Designing a minibinder for a Pantoea tail fiber assembly protein

Target, the tail fiber assembly protein from Pantoea (possibly one domain of it): MMEFSRFTSGEPVLANDKSLKQRHGVLFLFDENGNEWYQCQKLFSVNTVKVAYDSNGIIRSVAKDVSMLWPFELSVAEVSLDDKSDLIDSSGCWKYENGKIFKNEDSVFCGSKSDFEAARGELLDSALKNITLLHIKLMLKIPLNKEEDDSLHHWIGYMDTLSAMNSNDYKTLKLPDLPEMNV

Starting minibinder, 63 residues: MSLEELREKLREEFIPYLAETAPGLAEHHREILENLASDEDFEEVAEFFRDKYPKIFKKYIEQ

This is the structural model for those sequences.
Amino acid sequence: MMEFSRFTSGEPVLANDKSLKQRHGVLFLFDENGNEWYQCQKLFSVNTVKVAYDSNGIIRSVAKDVSMLWPFELSVAEVSLDDKSDLIDSSGCWKYENGKIFKNEDSVFCGSKSDFEAARGELLDSALKNITLLHIKLMLKIPLNKEEDDSLHHWIGYMDTLSAMNSNDYKTLKLPDLPEMNV
Amino acid sequence: MSLEELREKLREEFIPYLAETAPGLAEHHREILENLASDEDFEEVAEFFRDKYPKIFKKYIEQ
């Protein structure tokens, strides 16, 4: 399994590469050991996932075809394909360290603003289903016991909390877990 | 394939596909392609792209 240190811009040493840079502005990257990025690509396996990660280990780019990566200011490693390989993305939710990929525990919400709004909507729909059940009991004049009354208040508060979240702050927000259901 | 067909495929297939993962590099490559002065310069840059992006070329350019 190949791994290369952080890449940065540099001056190519091969005459043809120098000509391409000087005449056409073609760019080249080098890791901390002087390995050139296009040459490094030849050393990766075809049947692996390649991840480009920052100094905190956060994966910023992912591809099965290593030529799709441009790891400016990033390190690159490859990992074996498995059933979880398709879940790894560049959202900031994944970290790489020492041959292992795992969830980024420092990420409060993984995804886009649109993904945040969709996830919040799913939680609101779930809360509505639970409020509807308790509301039906009230419409039928069936008294709520203490646990049901507390649950109703928690569901209402939960929906108020979700609705008050500003989705422009999605990168720092954490969607609260659903309240526990009454038996 | 003619040079004009290759130039169009690089613009319409290669650049957008690379932009899915490396949008800054893709934009830079697009700028290079737009500013080439001669067919000889284009052939030189196209040969570089064929050498460095063989999967994209096989899939979209040289089917």

The target site offers greasy side chains, including L20, V26, M68 and W70, alongside charged R23, polar H24 and Y38, and accessible backbone groups. All structures and binding outcomes here are predictions, with no experimental measurements behind them. Each candidate adds binder mutations to the running best, initially the starting design.

1. Before Y17W/D41T/Y53H goes on the order sheet, does it hurt binding? Result: Yes, predicted binding suffers greatly. In the starting binder, Y17 rests on target M68, D41 forms a salt bridge with target R23, and Y53 hydrogen-bonds to target Y38. The candidate has no reliable bound model, so no single mutation can be blamed.

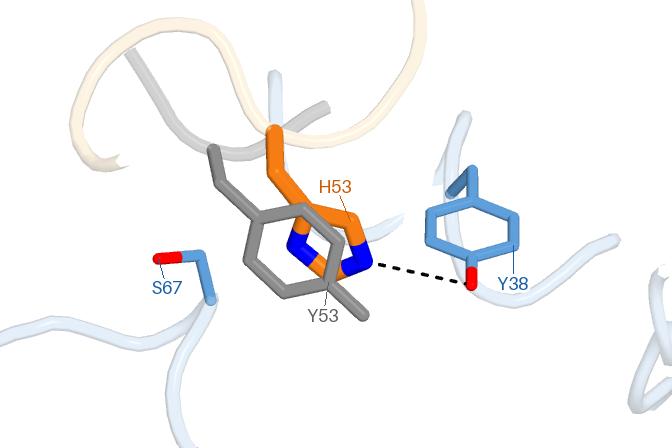
Y53H beside target Y38 and S67, with the old side chain gray, the new one orange and target residues blue. Throughout, dashed lines are the polar contacts of just the one model drawn; the text goes by what most predictions agree on, which may be fewer bonds.

2. What is the binding outcome of Y17K/H28N/S38T? Result: A predicted improvement, making this the running best. Binder K17 still touches target M68, N28 keeps histidine's contact with target L27 and its hydrogen bond to the G25 backbone, and position 38 stays off the interface. Binder F48 loses target F28, and Y53 loses its bond to target Y38. These contacts do not explain the gain.

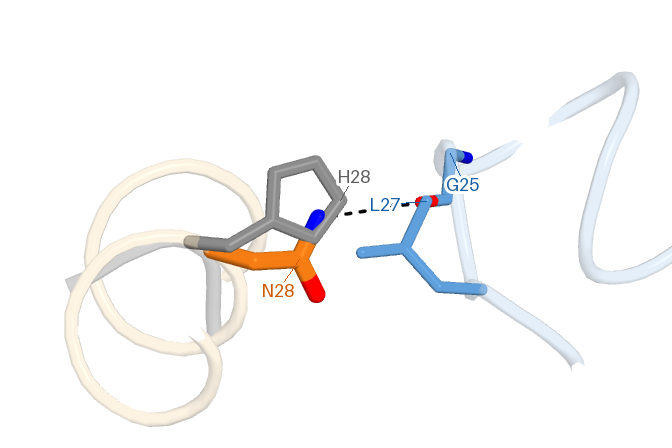
H28N beside target G25 and L27.

3. Will the target be bound less tightly after L36V/D41I/E44A/F48W? Result: Yes, far less tightly in the prediction, and no dependable pose emerges. Binder D41 and E44 both pair with target R23 in the running best, while L36 touches target H24 and F48 lies against target L20, V26 and Y38. Removing both charges while enlarging a well-surrounded ring may be too disruptive.

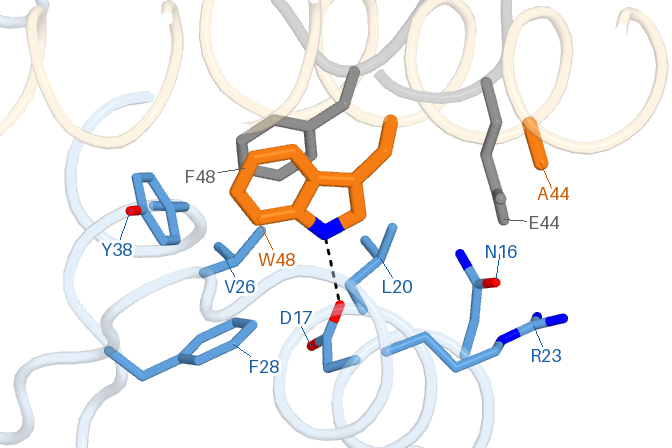
F48W/E44A with target residues including L20, R23, V26 and Y38.

4. Does E4A/E8A/K9R retain less affinity than the running best? Result: No, its predicted affinity is about the same. These positions in the binder's first helix make no lasting target contact before or after, which probably explains their tolerance. The mutations are not kept.

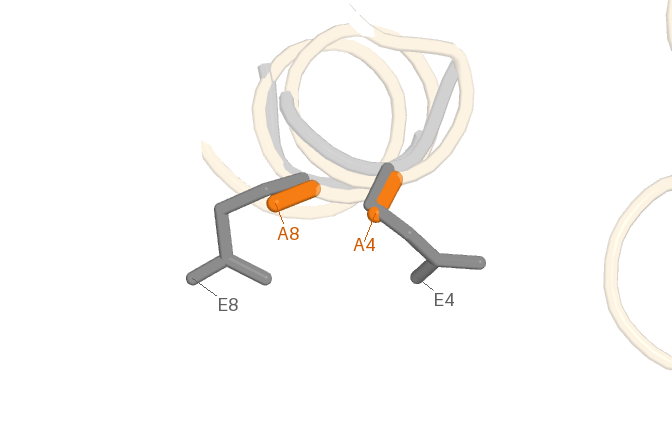
E4A/E8A, with no target residue near enough to draw.

5. Where does L25W/N28I/F48D stand relative to the running best? Result: Far behind in predicted binding, with no trustworthy placement. Binder L25, which meets target W70, becomes much bulkier, and isoleucine at 28 has no side-chain group to bond with target G25. Aspartate at 48 brings charge toward greasy target L20 and V26. Any of these could contribute.

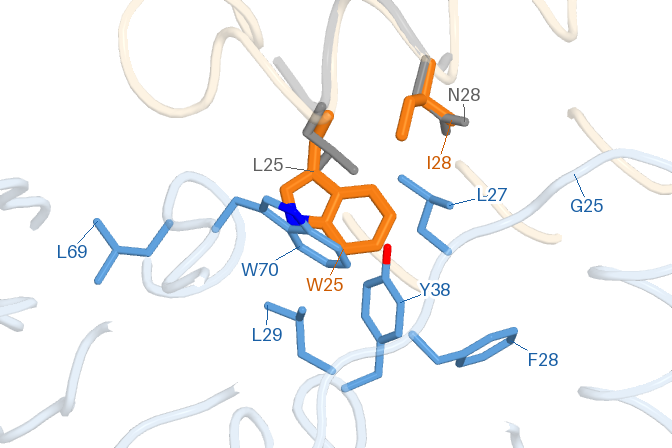
L25W/N28I laid onto the earlier pose, near target G25, L27 and W70.

6. Does L25F/N28D/D41T/E44M confer improved recognition of the target? Result: No, predicted recognition worsens sharply, leaving the pose uncertain. Both binder acids that pair with target R23 disappear. Aspartate at binder position 28 also lacks asparagine's hydrogen-bond donor, which may matter beside the target G25 backbone.

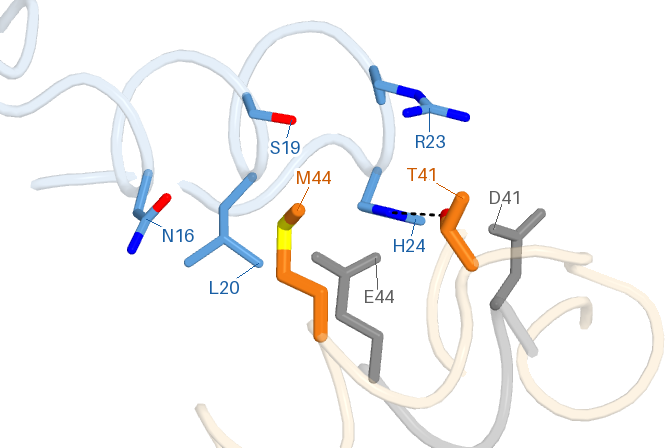
E44M/D41T near target L20, R23 and H24.

7. Does T21I/L25A/E44D hurt binding? Result: Yes, computed binding suffers badly. Binder I21 still touches target M68 but loses threonine's bond to its backbone, and A25 still meets target W70. The shorter D44 gives up the salt bridge to target R23 and the bond to H24, suggesting that reach matters even when charge is preserved. Binder K17 and L18 also leave target M68, and new contacts elsewhere do not compensate.

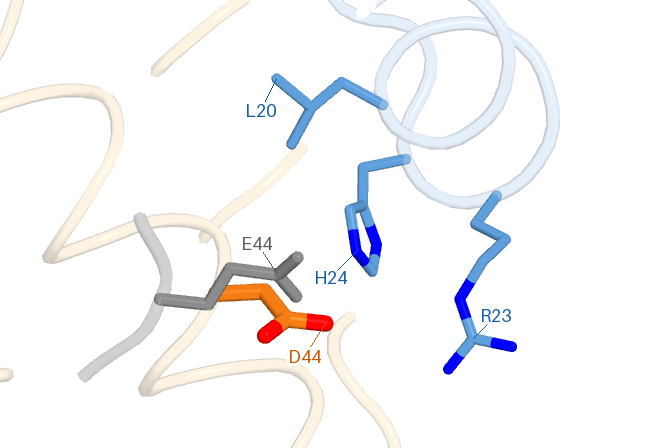
E44D beside target L20, R23 and H24.

8. What does L25S/N28R/E44S/V45M do to binding? Result: A large predicted reduction. Much survives: binder S25 touches target W70, R28 bonds to target G25, and M45 reaches target V26 as well as H24. Binder S44 keeps the bond to target H24 but loses L20 and R23. That loss, or a small polar residue against target W70, may be responsible.

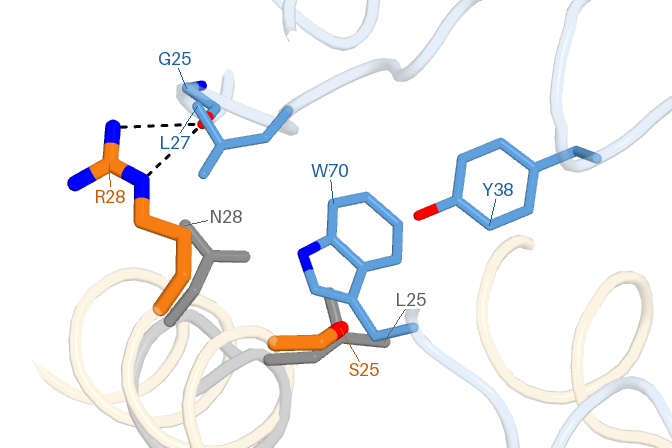
N28R/L25S near target G25, L27, Y38 and W70.

9. Will the target be held less tightly after L18E/D41N/E44T? Result: Yes, much weaker binding is predicted, without a credible bound arrangement. A charge replaces the binder leucine lying against target M68, and neutral residues replace both partners of target R23. Hydrophobic packing and charge pairing plausibly suffer together.

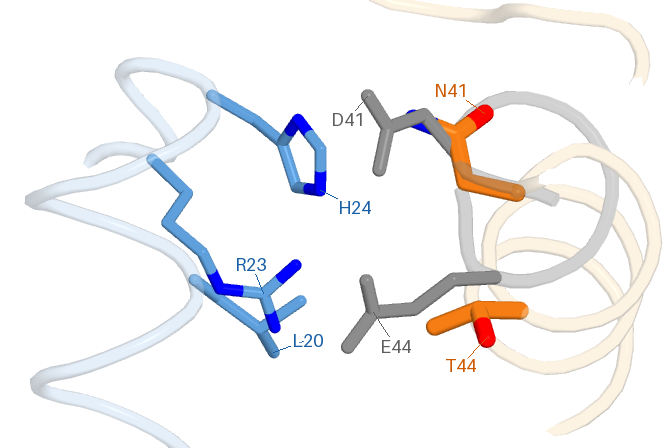
E44T/D41N laid onto the earlier pose, beside target L20, R23 and H24.

10. Does H29Y/I32V/F42L/Y53H retain less affinity than the running best? Result: No, it is predicted to hold more, and it becomes the running best. Binder Y29 hydrogen-bonds to target Y38, which histidine only grazes, and H53 adds a bond to the target S67 backbone. Binder V32 keeps target H24 and V26, while position 42 stays off the interface. Elsewhere, binder T21 and N28 gain bonds to target S61 and L27 respectively, A22 meets target W70, and K17 slips from target M68. The added hydrogen bonds may explain the gain, though no mutation is tested alone.

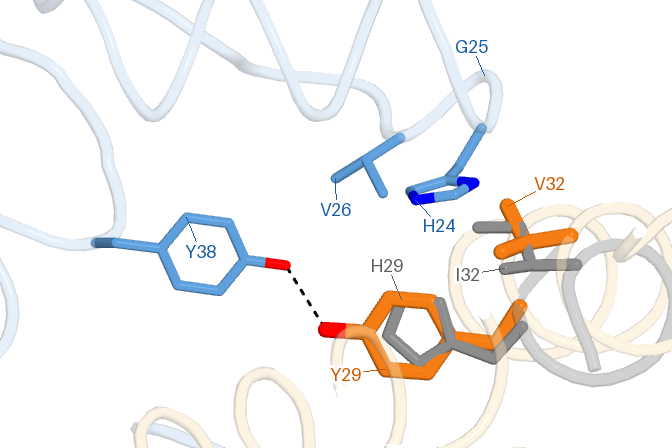
I32V/H29Y near target H24, G25, V26 and Y38.

11. Where does K17R/L18F/L25M/E44H stand against the running best? Result: About level in predicted binding, and it is not carried forward. Binder position 17 still only brushes target M68, while F18 and M25 preserve contact with target M68 and W70 respectively. Binder H44 loses the salt bridge to target R23 but keeps L20 and the H24 bond, adding a bond to N16. That salt bridge therefore seems replaceable in this setting.

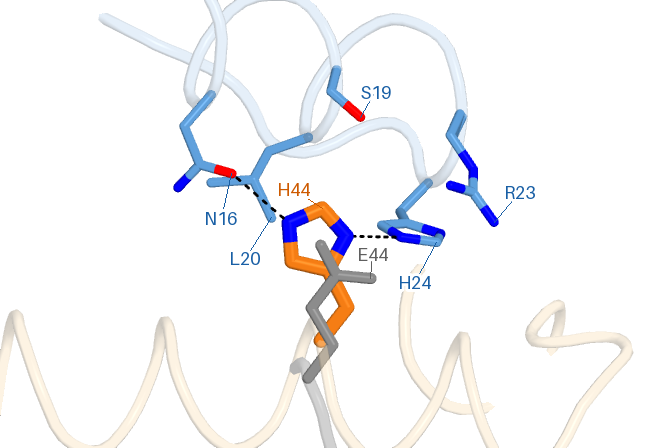
E44H near target N16, L20, R23 and H24.

12. Does A22N/N28H/Y29H/K55G improve recognition? Result: No, modelled recognition is far worse. Binder H28 loses the bond to the target L27 backbone, H29 loses the bond to target Y38, and G55 gives up target D65. Binder T21 also loses its bond to target S61. A new bond from N22 to the target M68 backbone apparently cannot offset these losses.

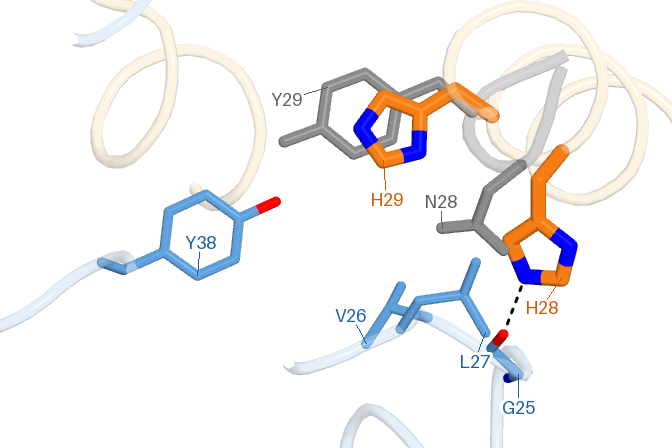
N28H/Y29H beside target G25, V26, L27 and Y38.

13. Would T21I/Y29L/V32F/K52L hurt binding? Result: Yes, expected binding suffers severely, and the binder cannot be placed with confidence. The hydroxyls that bond to target M68 and Y38 are removed, as is the lysine resting on target Y38. Phenylalanine at binder position 32 may also crowd target H24 and V26.

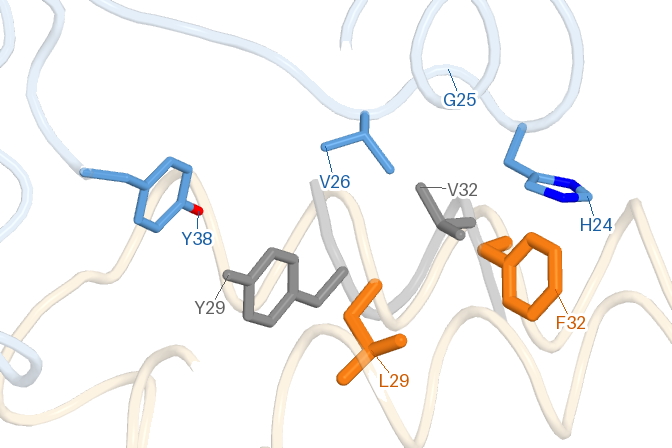
V32F/Y29L laid onto the earlier pose, near target H24, V26 and Y38.

14. What is the binding outcome of L18A/N28G/D41N? Result: A steep predicted reduction, with a different pose. Binder A18 and N41 make no stable target contact, and G28 merely grazes target L133 and I136. Weakening the holds on target M68, G25, L27 and R23 at once probably leaves too little to favor the original site.

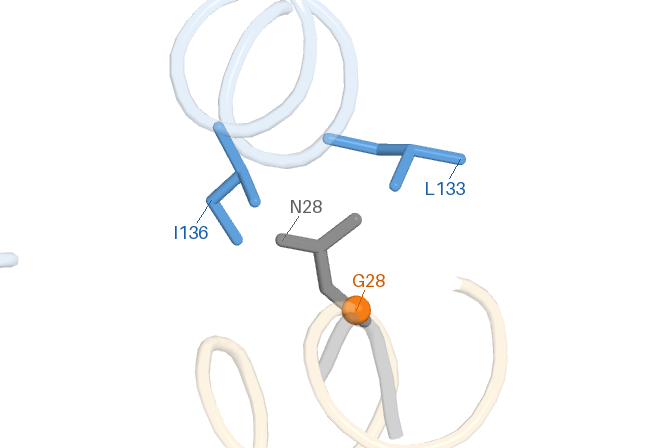
N28G near target L133 and I136, with the old binder laid onto the new pose.

15. Will the target be bound less tightly after L18F/N28A/E44D/F48L? Result: Yes, less tightly, as modelled. Binder F18 keeps target M68, but A28 loses the bonds to the target backbone. Binder D44 retains only the salt bridge to target R23, and L48 keeps target V26 while losing L20 and Y38. The smaller side chains seem to cover the site less well.

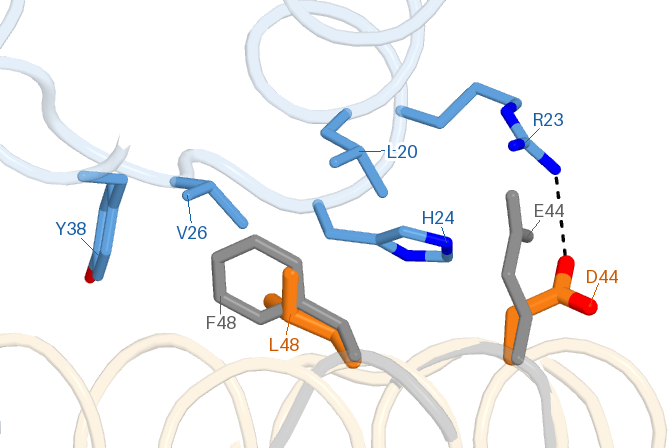
E44D/F48L near target L20, R23, H24, V26 and Y38.

16. Does K17L/L18A/A22V/D41E retain less affinity than the running best? Result: Yes, far less is predicted, and no convincing pose results. Alanine at binder position 18 offers target M68 less surface, valine at 22 may crowd target W70, and glutamate at 41 lengthens the acid facing target R23. Their effects cannot be separated.

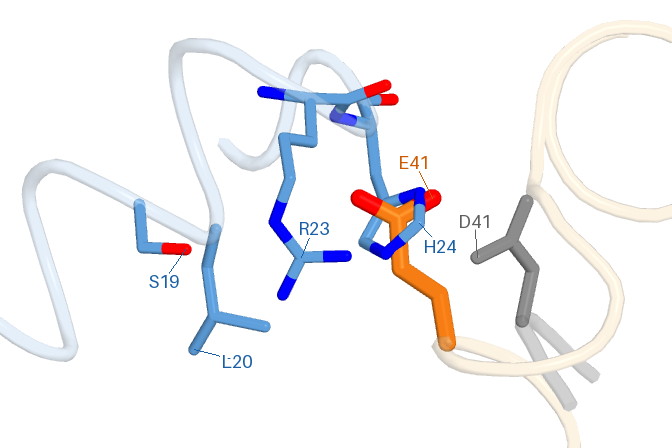
D41E laid onto the earlier pose, near target L20, R23 and H24.

17. Where does G24T/L25V/Y29F/I56M stand relative to the running best? Result: Far behind in computed binding. Binder T24 gains contact with target W70, V25 keeps it, and M56 still meets target M68. Binder F29, lacking tyrosine's hydroxyl, loses the bond to target Y38. This may contribute, along with binder T21 losing target S61 and A22 losing target W70.

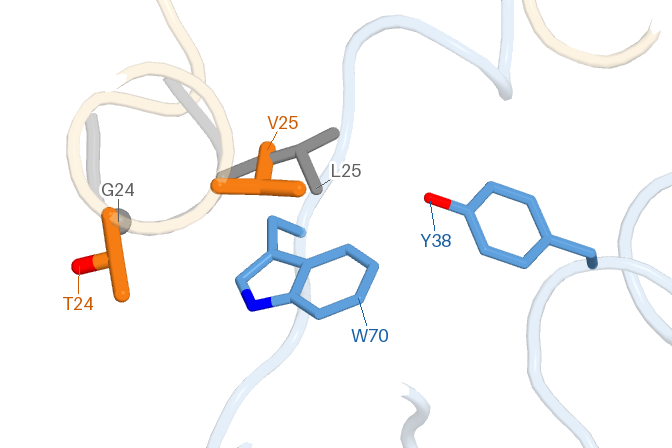
L25V/G24T near target Y38 and W70.

The overall best is candidate 10, which combines Y17K/H28N/S38T with H29Y/I32V/F42L/Y53H. Its interface is confidently modelled, and its predicted binding is far better than that of the starting design.

Final sequence: MSLEELREKLREEFIPKLAETAPGLAENYREVLENLATDEDLEEVAEFFRDKHPKIFKKYIEQ

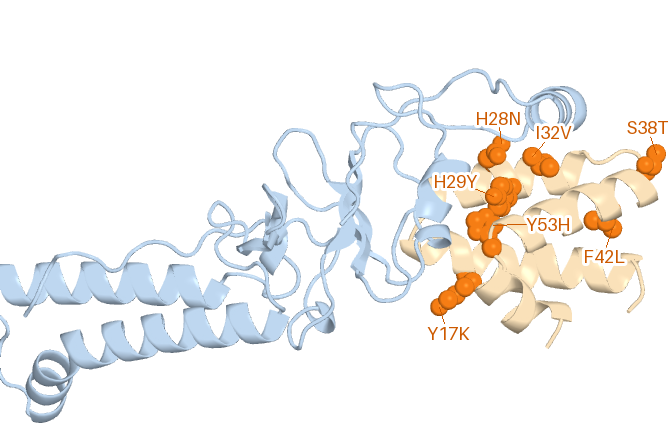
The final complex, with the target pale blue, the binder pale orange and side chains that differ from the start as orange spheres.

What does this target want from a binder? The predictions favor hydrophobic cover combined with well-placed hydrogen bonds. Binder L18, T21 and I56 surround target M68, A22 and L25 meet target W70, and V32, L36 and V45 gather around target H24. The ring of binder F48 spans target L20, V26 and Y38.

Among polar groups, they favor binder T21 for the target M68 backbone, N28 for the G25 and L27 backbone, Y29 for target Y38, and H53 for the target S67 backbone. Binder D41 and E44 supply acids for target R23. Position 44 appears to need enough reach for both target L20 and H24, which histidine also provides.

The predictions argue against removing both acids, placing charge at binder positions 18 or 48, shortening 18, 25 or 44, or stripping hydrogen-bonding groups from 21, 28 or 29. Because every candidate changes several residues, each of these preferences remains an inference.